Interviewer: The target is a MarR family transcriptional regulator: MNNIDPVELTKGLPGIPCPIAKTLDVISTKWTFLIIRDLLIEGTLRFSDLQKSMDGISPKTLSLRLKELESQGIITRKVYPEVPPRVEYTLTDKGKQLEGIFIELKRFGLSL

The starting binder is a nanobody: EVQLVESGGGLVQAGGSLRLSCVASGIDIEDFLLAWYRQPPGNERDWVATIVDDVIAYADSVKGRFTVSRDNAKNTLYLQMNSLEPEDTATYYCWDKDIDIWGQGTLVTVSS

In silico complex, binder last:
Amino acid sequence: MNNIDPVELTKGLPGIPCPIAKTLDVISTKWTFLIIRDLLIEGTLRFSDLQKSMDGISPKTLSLRLKELESQGIITRKVYPEVPPRVEYTLTDKGKQLEGIFIELKRFGLSL
Amino acid sequence: EVQLVESGGGLVQAGGSLRLSCVASGIDIEDFLLAWYRQPPGNERDWVATIVDDVIAYADSVKGRFTVSRDNAKNTLYLQMNSLEPEDTATYYCWDKDIDIWGQGTLVTVSS
């Protein structure tokens, strides 16, 4: 911190978006937060597992959110070519880095 | 409000062909694990074929004779059935495994 311009630390670097804002783009929606939380707790889940835990989400919305998280490298969608095939979702190593953030969010929320 | 509607069943002589359709509403079928099942008269439902992403699998009893495909623009899953045998007589159902929704079925009767 001592040799870092505060603008560089909090608003990002020239030509590069703010890192905190990039994190919020990933986790800021209710559904995205719940997907990541469930995967942190359970490890591996199927579409039906996620849908059941997220009361009121449509299959189309859940599918869209999962595709967004996959495109961002936060989750992996794995098709297992057994007979018949199955599909599972899990956090990537990058996605698992969010665990510390979720713990601090919970700690702050408990203080309110 | 997700619905799956099968059509294309009918009476056909052994050795003949039929093409079944399953039209979906409320989801985009390209994003979901879809399957064909069949229920012979007086029996339980048997798995026929599954498609998810680029992965396609068939039951041994239909491999080489049946082909599953989909048309994403029409939101429709197909089952092309060739070299039909009397043992293929059944009500055929499409199923979205991710959300556990079945169609009403379409009857296929193969006469000897």

Where do they meet?

Designer: On a target surface that includes helix residues F47, P59, S63 and K67, strand residues R77, V79 and V87, and the proline-rich loop from P81 to P85. All three of the binder's CDR loops take part. Numbering is sequential along each chain, with no antibody scheme. Every structure and change in binding here is predicted, not measured. Each mutant is compared with the template, the best design so far.

Interviewer: Would you expect D28N, F32K and D53N together to destabilise the complex?

Designer: Yes, it is likely destabilised, and no reliable pose emerges. In the template, binder D28 grazes target K60, F32 rests against target F47, P59 and S63, and D53 forms a salt bridge with target R77. Losing the ring or the charge pair could hurt, but the effects can't be separated.

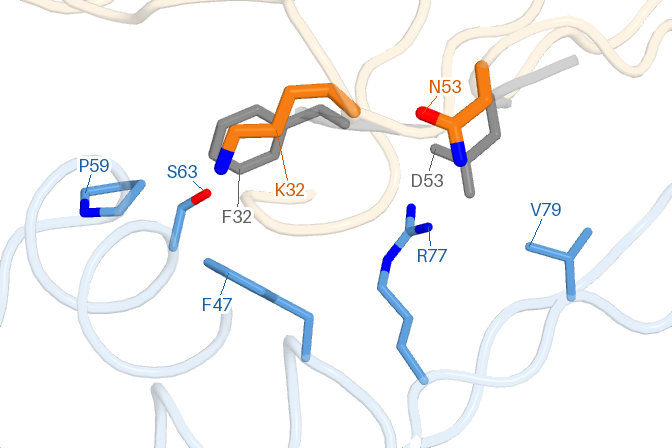
F32K and D53N are overlaid on the earlier pose near target F47, P59 and R77, with old side chains gray, new ones orange and target residues blue. Dashes in these pictures mark polar contacts in a single prediction; only those that persist from model to model count as bonds in the text.

Interviewer: Is the L33T mutant predicted to bind worse than the template?

Designer: No, far better, and it becomes the template. In CDR1, leucine lies against target R86, whereas threonine only brushes target V87. Elsewhere, binder T50 gains target P84, V52 gains P85, and K97 hydrogen-bonds to the P85 backbone, although A57 loses its hold on P85. The smaller side chain may let the target loop settle closer.

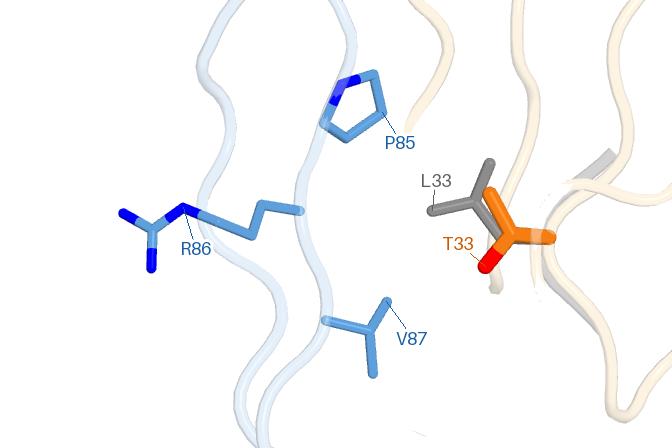
L33T is shown beside target P85, R86 and V87.

Interviewer: Is I99N predicted to bind more strongly?

Designer: No, it appears far weaker, with no dependable pose. This CDR3 isoleucine touches target F47 and P59. Those nonpolar rings probably offer a polar amide little in return for the water it sheds.

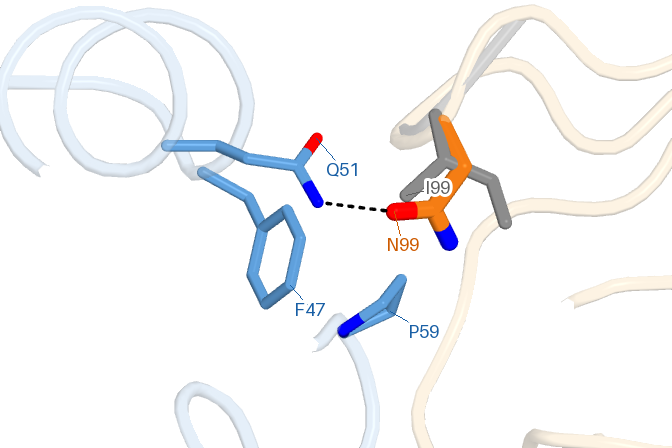
I99N is shown with target F47, Q51 and P59.

Interviewer: Is predicted binding preserved, improved or reduced following F32L?

Designer: Greatly reduced, and the pose becomes uncertain. Leucine is still hydrophobic, so I infer that the shape of this CDR1 ring matters against target F47, P59 and S63.

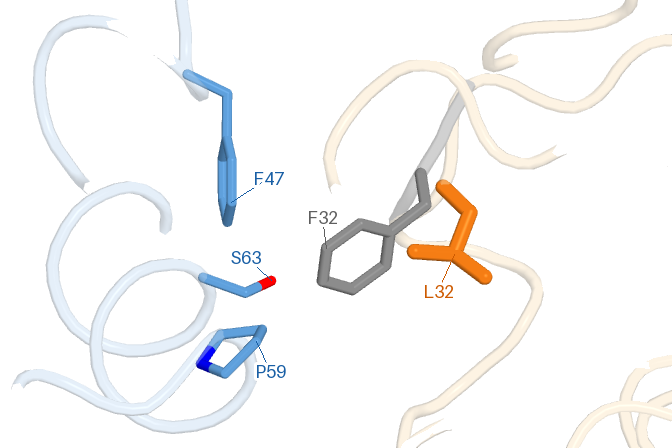
F32L is shown with target F47, P59 and S63.

Interviewer: Would you expect D28E, D53S and V55Y to destabilise the complex?

Designer: Yes, probably severely, with no convincing pose. Binder D28, near target K60, keeps its charge as glutamate. In CDR2, serine can't replace the salt bridge to target R77, and tyrosine adds bulk where valine meets target V79, P81 and P85. No mutation can be singled out.

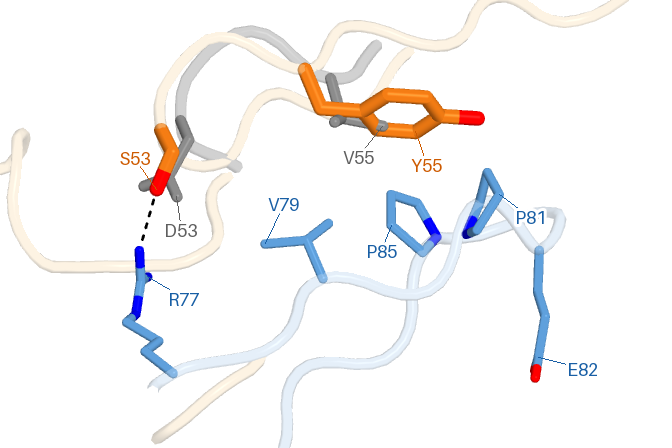
V55Y and D53S are shown near target R77, V79, P81 and P85.

Interviewer: Is D31Y expected to be worse at binding than the template?

Designer: No, it is predicted to be better, and it carries forward. The CDR1 aspartate has a salt bridge to target K67 and a hydrogen bond to S63. Tyrosine trades these for contact with target F47, S63, L66, K67, R77 and Y89, hydrogen-bonding to Y89 and, through its own backbone, to R77. Filling that space between helix and strand seems worth more than the charge pair.

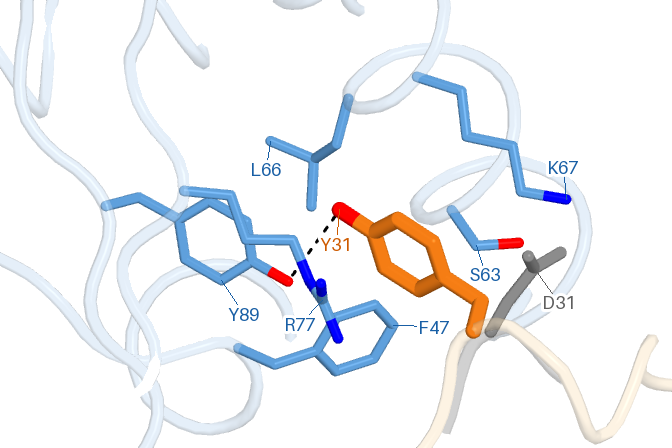
D31Y is shown among target F47, S63, L66, K67, R77 and Y89.

Interviewer: Is F32K alone predicted to bind more strongly?

Designer: No, it appears much weaker, and its placement is unresolved. Lysine puts a flexible, charged chain where the binder's ring meets target F47 and P59, likely a poor match for that nonpolar patch.

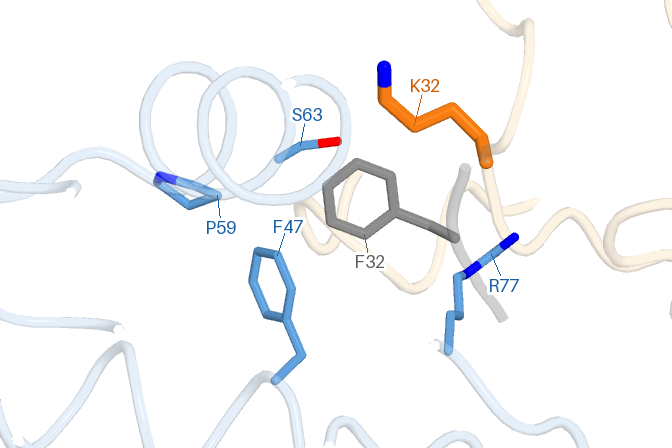
F32K is shown near target F47, P59, S63 and R77.

Interviewer: Does Y31H preserve, improve or reduce predicted binding?

Designer: It reduces it sharply. Histidine keeps contact with target K67 and the backbone hydrogen bond to R77, but loses F47, S63, L66 and Y89. The smaller ring apparently can't span the same space.

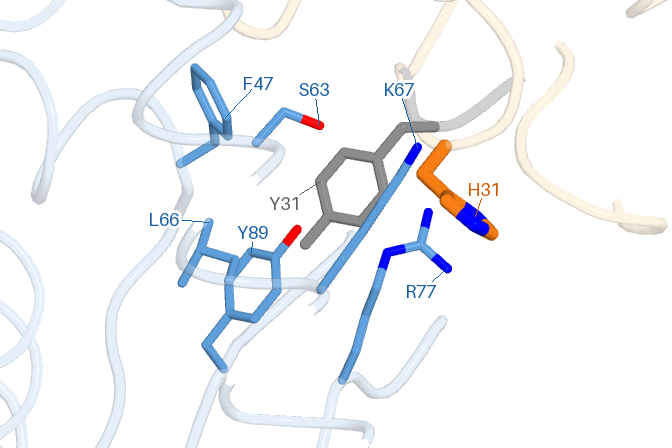
Y31H is shown among target F47, L66, K67, R77 and Y89.

Interviewer: Would you expect Y31N to destabilise the complex?

Designer: Yes, it is likely much less stable. Asparagine makes only a hydrogen bond to target S63. It offers neither tyrosine's broad contact nor the original aspartate's charge for target K67, which plausibly explains the drop.

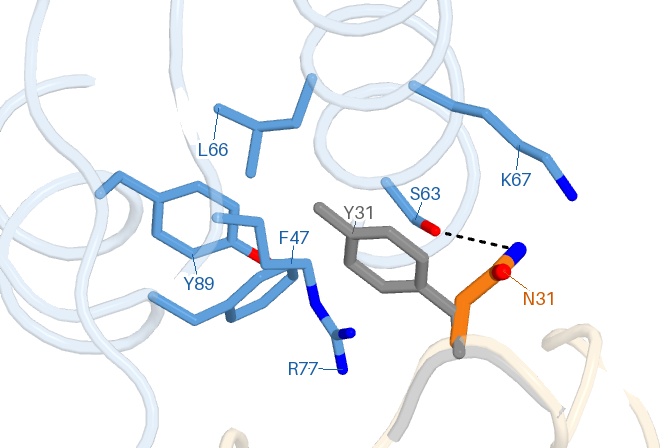
Y31N is shown among target F47, S63, K67 and Y89.

Interviewer: Is V52F modelled as a worse binder than the template?

Designer: Yes, far worse, without a trustworthy pose. This CDR2 valine nestles against target V79, P85 and V87. Phenylalanine suits the nonpolar chemistry but is probably too large.

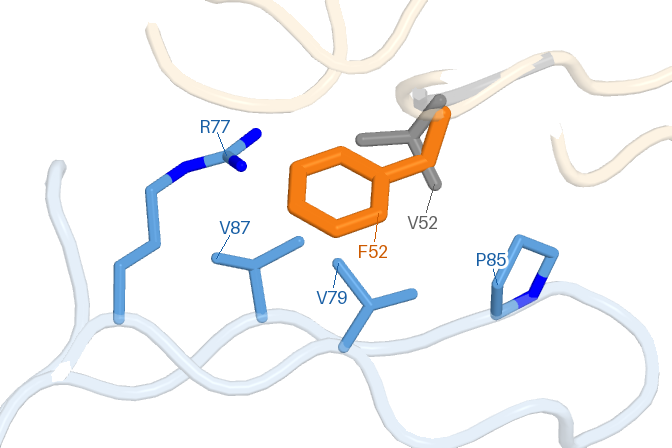
V52F is overlaid on the earlier pose near target V79, P85 and V87.

Interviewer: Is T50R predicted to bind more strongly?

Designer: No, it appears far weaker, and no clear pose forms. The CDR2 threonine lies against target P84 and P85. A long, charged arginine may crowd those prolines, which can't balance its charge.

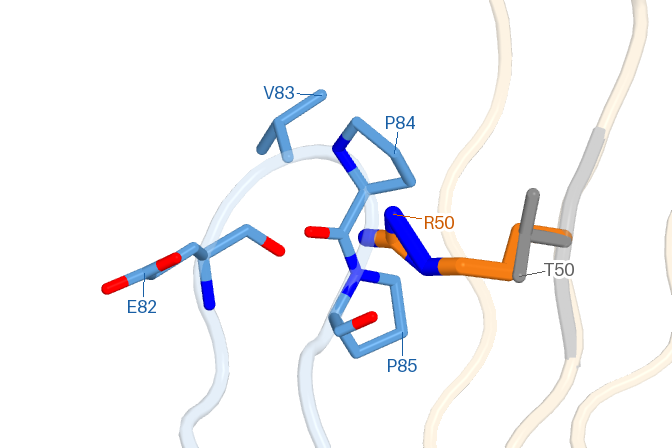
T50R is overlaid on the earlier pose beside target E82, V83, P84 and P85.

Interviewer: Is predicted binding preserved, improved or reduced after F32Y?

Designer: Heavily reduced, with the pose again in doubt. Only a hydroxyl is added to the ring facing target F47, P59 and S63. Taken with leucine and lysine, this suggests a snug site that suits phenylalanine's shape and nonpolar edge.

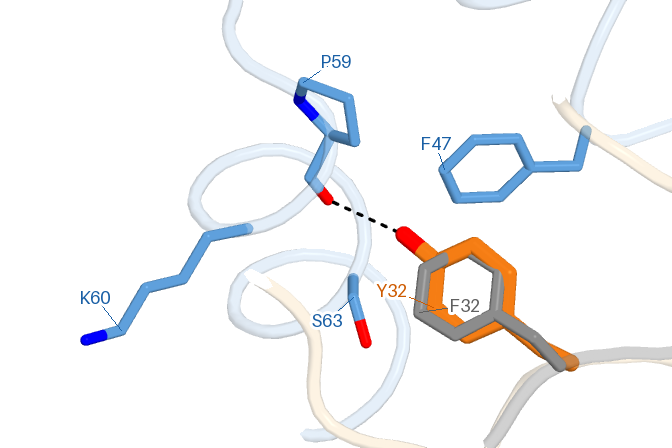
F32Y is shown with target F47, P59, K60 and S63.

Interviewer: Would you expect I99V to destabilise the complex?

Designer: No, stability likely stays about the same, and the template keeps isoleucine. Valine loses target F47 but retains P59. Given the asparagine result, nonpolar contact with P59 seems to matter more than reaching F47.

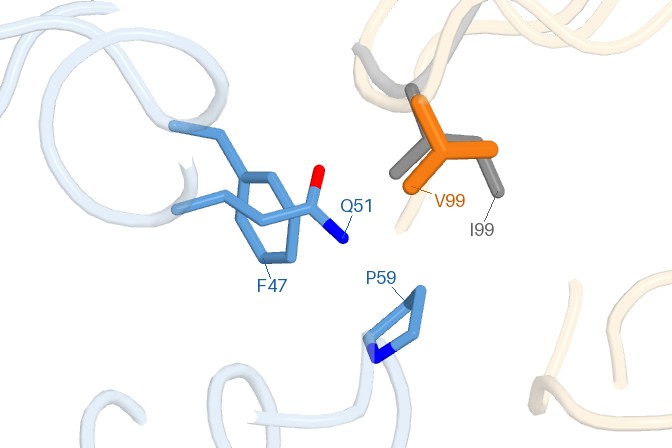
I99V is shown with target F47, Q51 and P59.

Interviewer: Is the mutant with G26Y, T50W and D98V predicted to bind worse?

Designer: Yes, much worse, with no credible pose. In the template, CDR1's G26 skims target K60, T50 meets P84 and P85, and CDR3's D98 touches F47. Tryptophan could crowd the prolines, but either of the other mutations might be responsible.

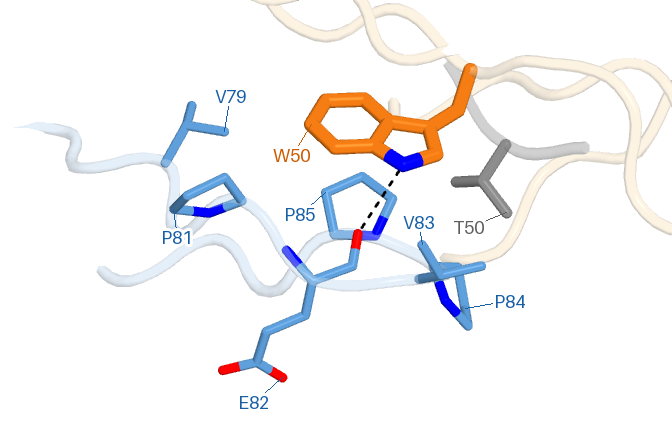
T50W is shown beside target V79 and the loop from P81 to P85.

Interviewer: Are Y31H, V52Q and D53S together predicted to strengthen binding?

Designer: No, it appears far weaker, and the pose is unreliable. Histidine is already costly alone. Glutamine also brings polarity to target V79, P85 and V87, and serine removes the charge facing target R77, but their shares are unknown.

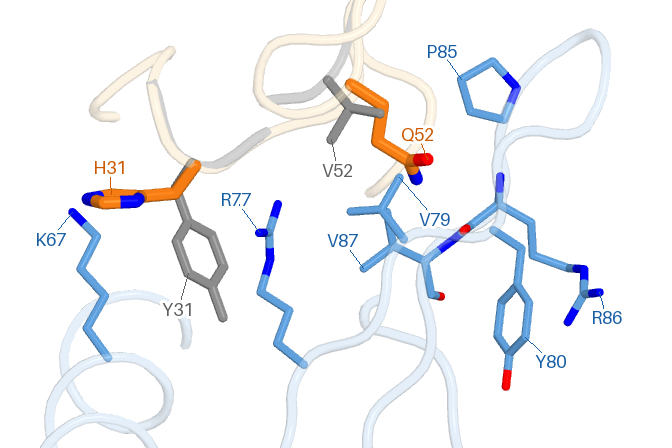
Y31H and V52Q are overlaid on the earlier pose near target K67, R77, V79, P85 and V87.

Interviewer: Is predicted binding preserved, improved or reduced following G26S, V55A and A57Q?

Designer: Improved, and all three enter the template. Serine, like glycine, only grazes target K60, and alanine at 55 gives up target V79, P81 and P85. At 57 in CDR2, where alanine merely brushes target V83 and P85, glutamine lies against both and hydrogen-bonds to the E82 backbone. Binder K97 gains target P84, while W47 and T50 lose it and F32 loses P59. The new hydrogen bond may help, but no mutation is isolated here.

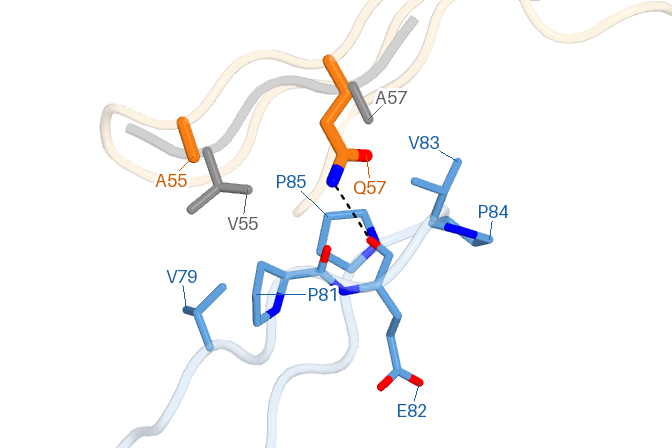
A57Q and V55A are shown beside target V79, P81, E82, V83 and P85.

Interviewer: Would you expect Y31P, D98Y and I99F to destabilise the complex?

Designer: Yes, probably greatly, leaving no settled pose. Proline removes tyrosine's contacts, including the hydrogen bond to target Y89, and constrains CDR1. The other mutations put large rings where D98 meets target F47 and I99 meets F47 and P59. Any of these could contribute.

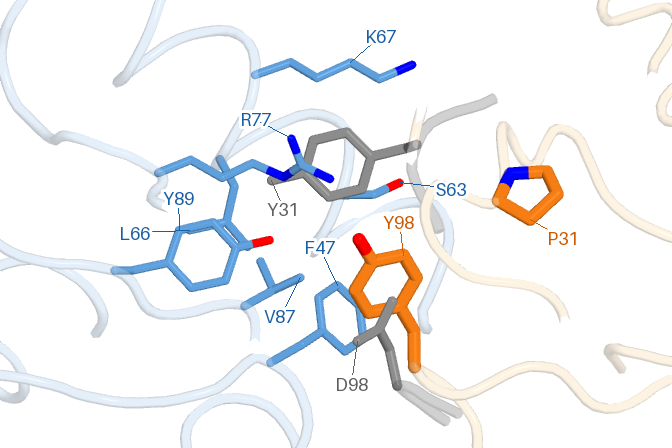
Y31P and D98Y are overlaid on the earlier pose near target F47, K67, R77 and Y89.

Interviewer: Is Q57L expected to bind worse than the template?

Designer: Yes, it is predicted to be worse. Leucine keeps target P85 but loses V83 and the hydrogen bond to the E82 backbone. That suggests glutamine's polar tip is useful even beside this largely nonpolar loop.

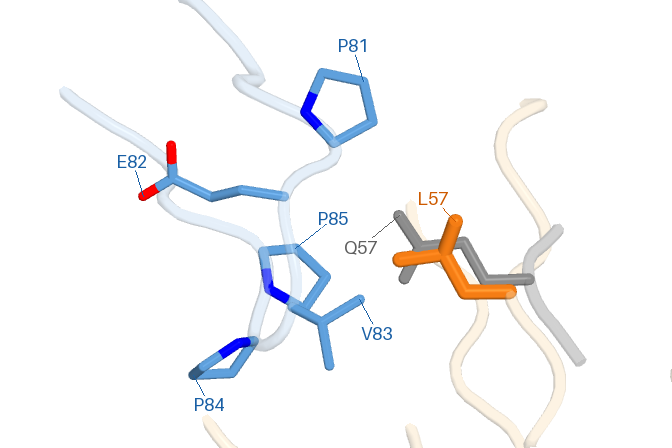
Q57L is shown beside target E82, V83 and P85.

Interviewer: Is D53L predicted to bind more strongly?

Designer: No, it appears far weaker, with no firm pose. Leucine can't form the salt bridge to target R77. With position 53 changed alone, this is the clearest hint that the charge pair matters.

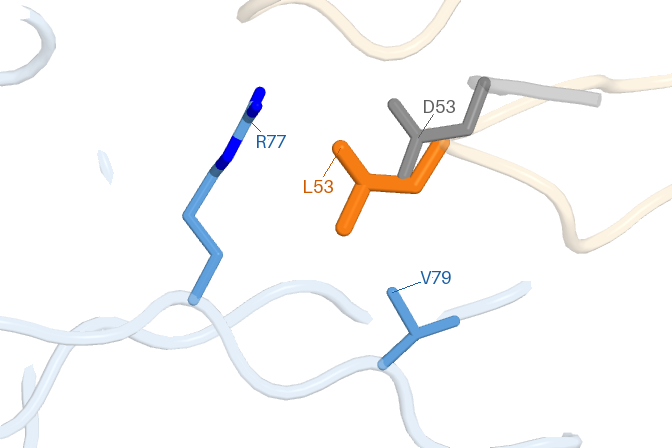
D53L is shown with target R77 and V79.

Interviewer: Which design is best overall?

Designer: The one carrying G26S, D31Y, L33T, V55A and A57Q. It is predicted to bind far better than the start, with a confidently modelled interface.

Its sequence is: EVQLVESGGGLVQAGGSLRLSCVASSIDIEYFTLAWYRQPPGNERDWVATIVDDAIQYADSVKGRFTVSRDNAKNTLYLQMNSLEPEDTATYYCWDKDIDIWGQGTLVTVSS

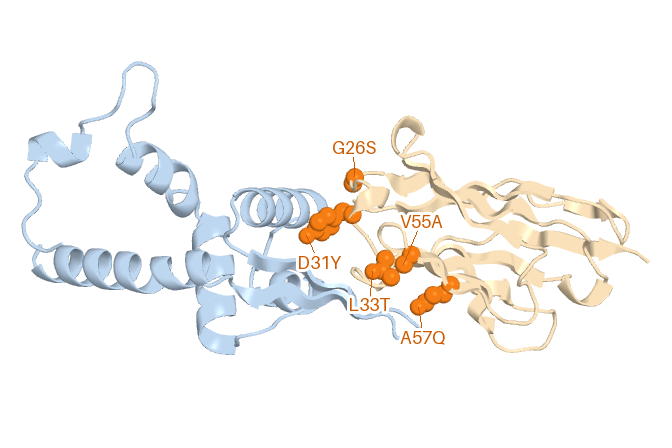
The final complex shows the target in pale blue, the binder in pale orange, and side chains that differ from the start as orange spheres.

Interviewer: What does this target want from a binder?

Designer: Against the helices, the predictions favor tyrosine at binder position 31, reaching across to target R77 and Y89, phenylalanine at 32 against F47, and isoleucine or valine at 99 against P59. They favor aspartate at 53, paired with target R77. Along the strands and proline-rich loop, they favor compact residues, threonine at 33 and 50 and valine at 52, with hydrogen bonds to the target backbone from Q57 and K97.

They argue against shrinking Y31, replacing F32 even with a close relative, putting a polar residue at 99, adding bulk at 50 or 52, and swapping D53 or Q57 for a hydrophobic side chain.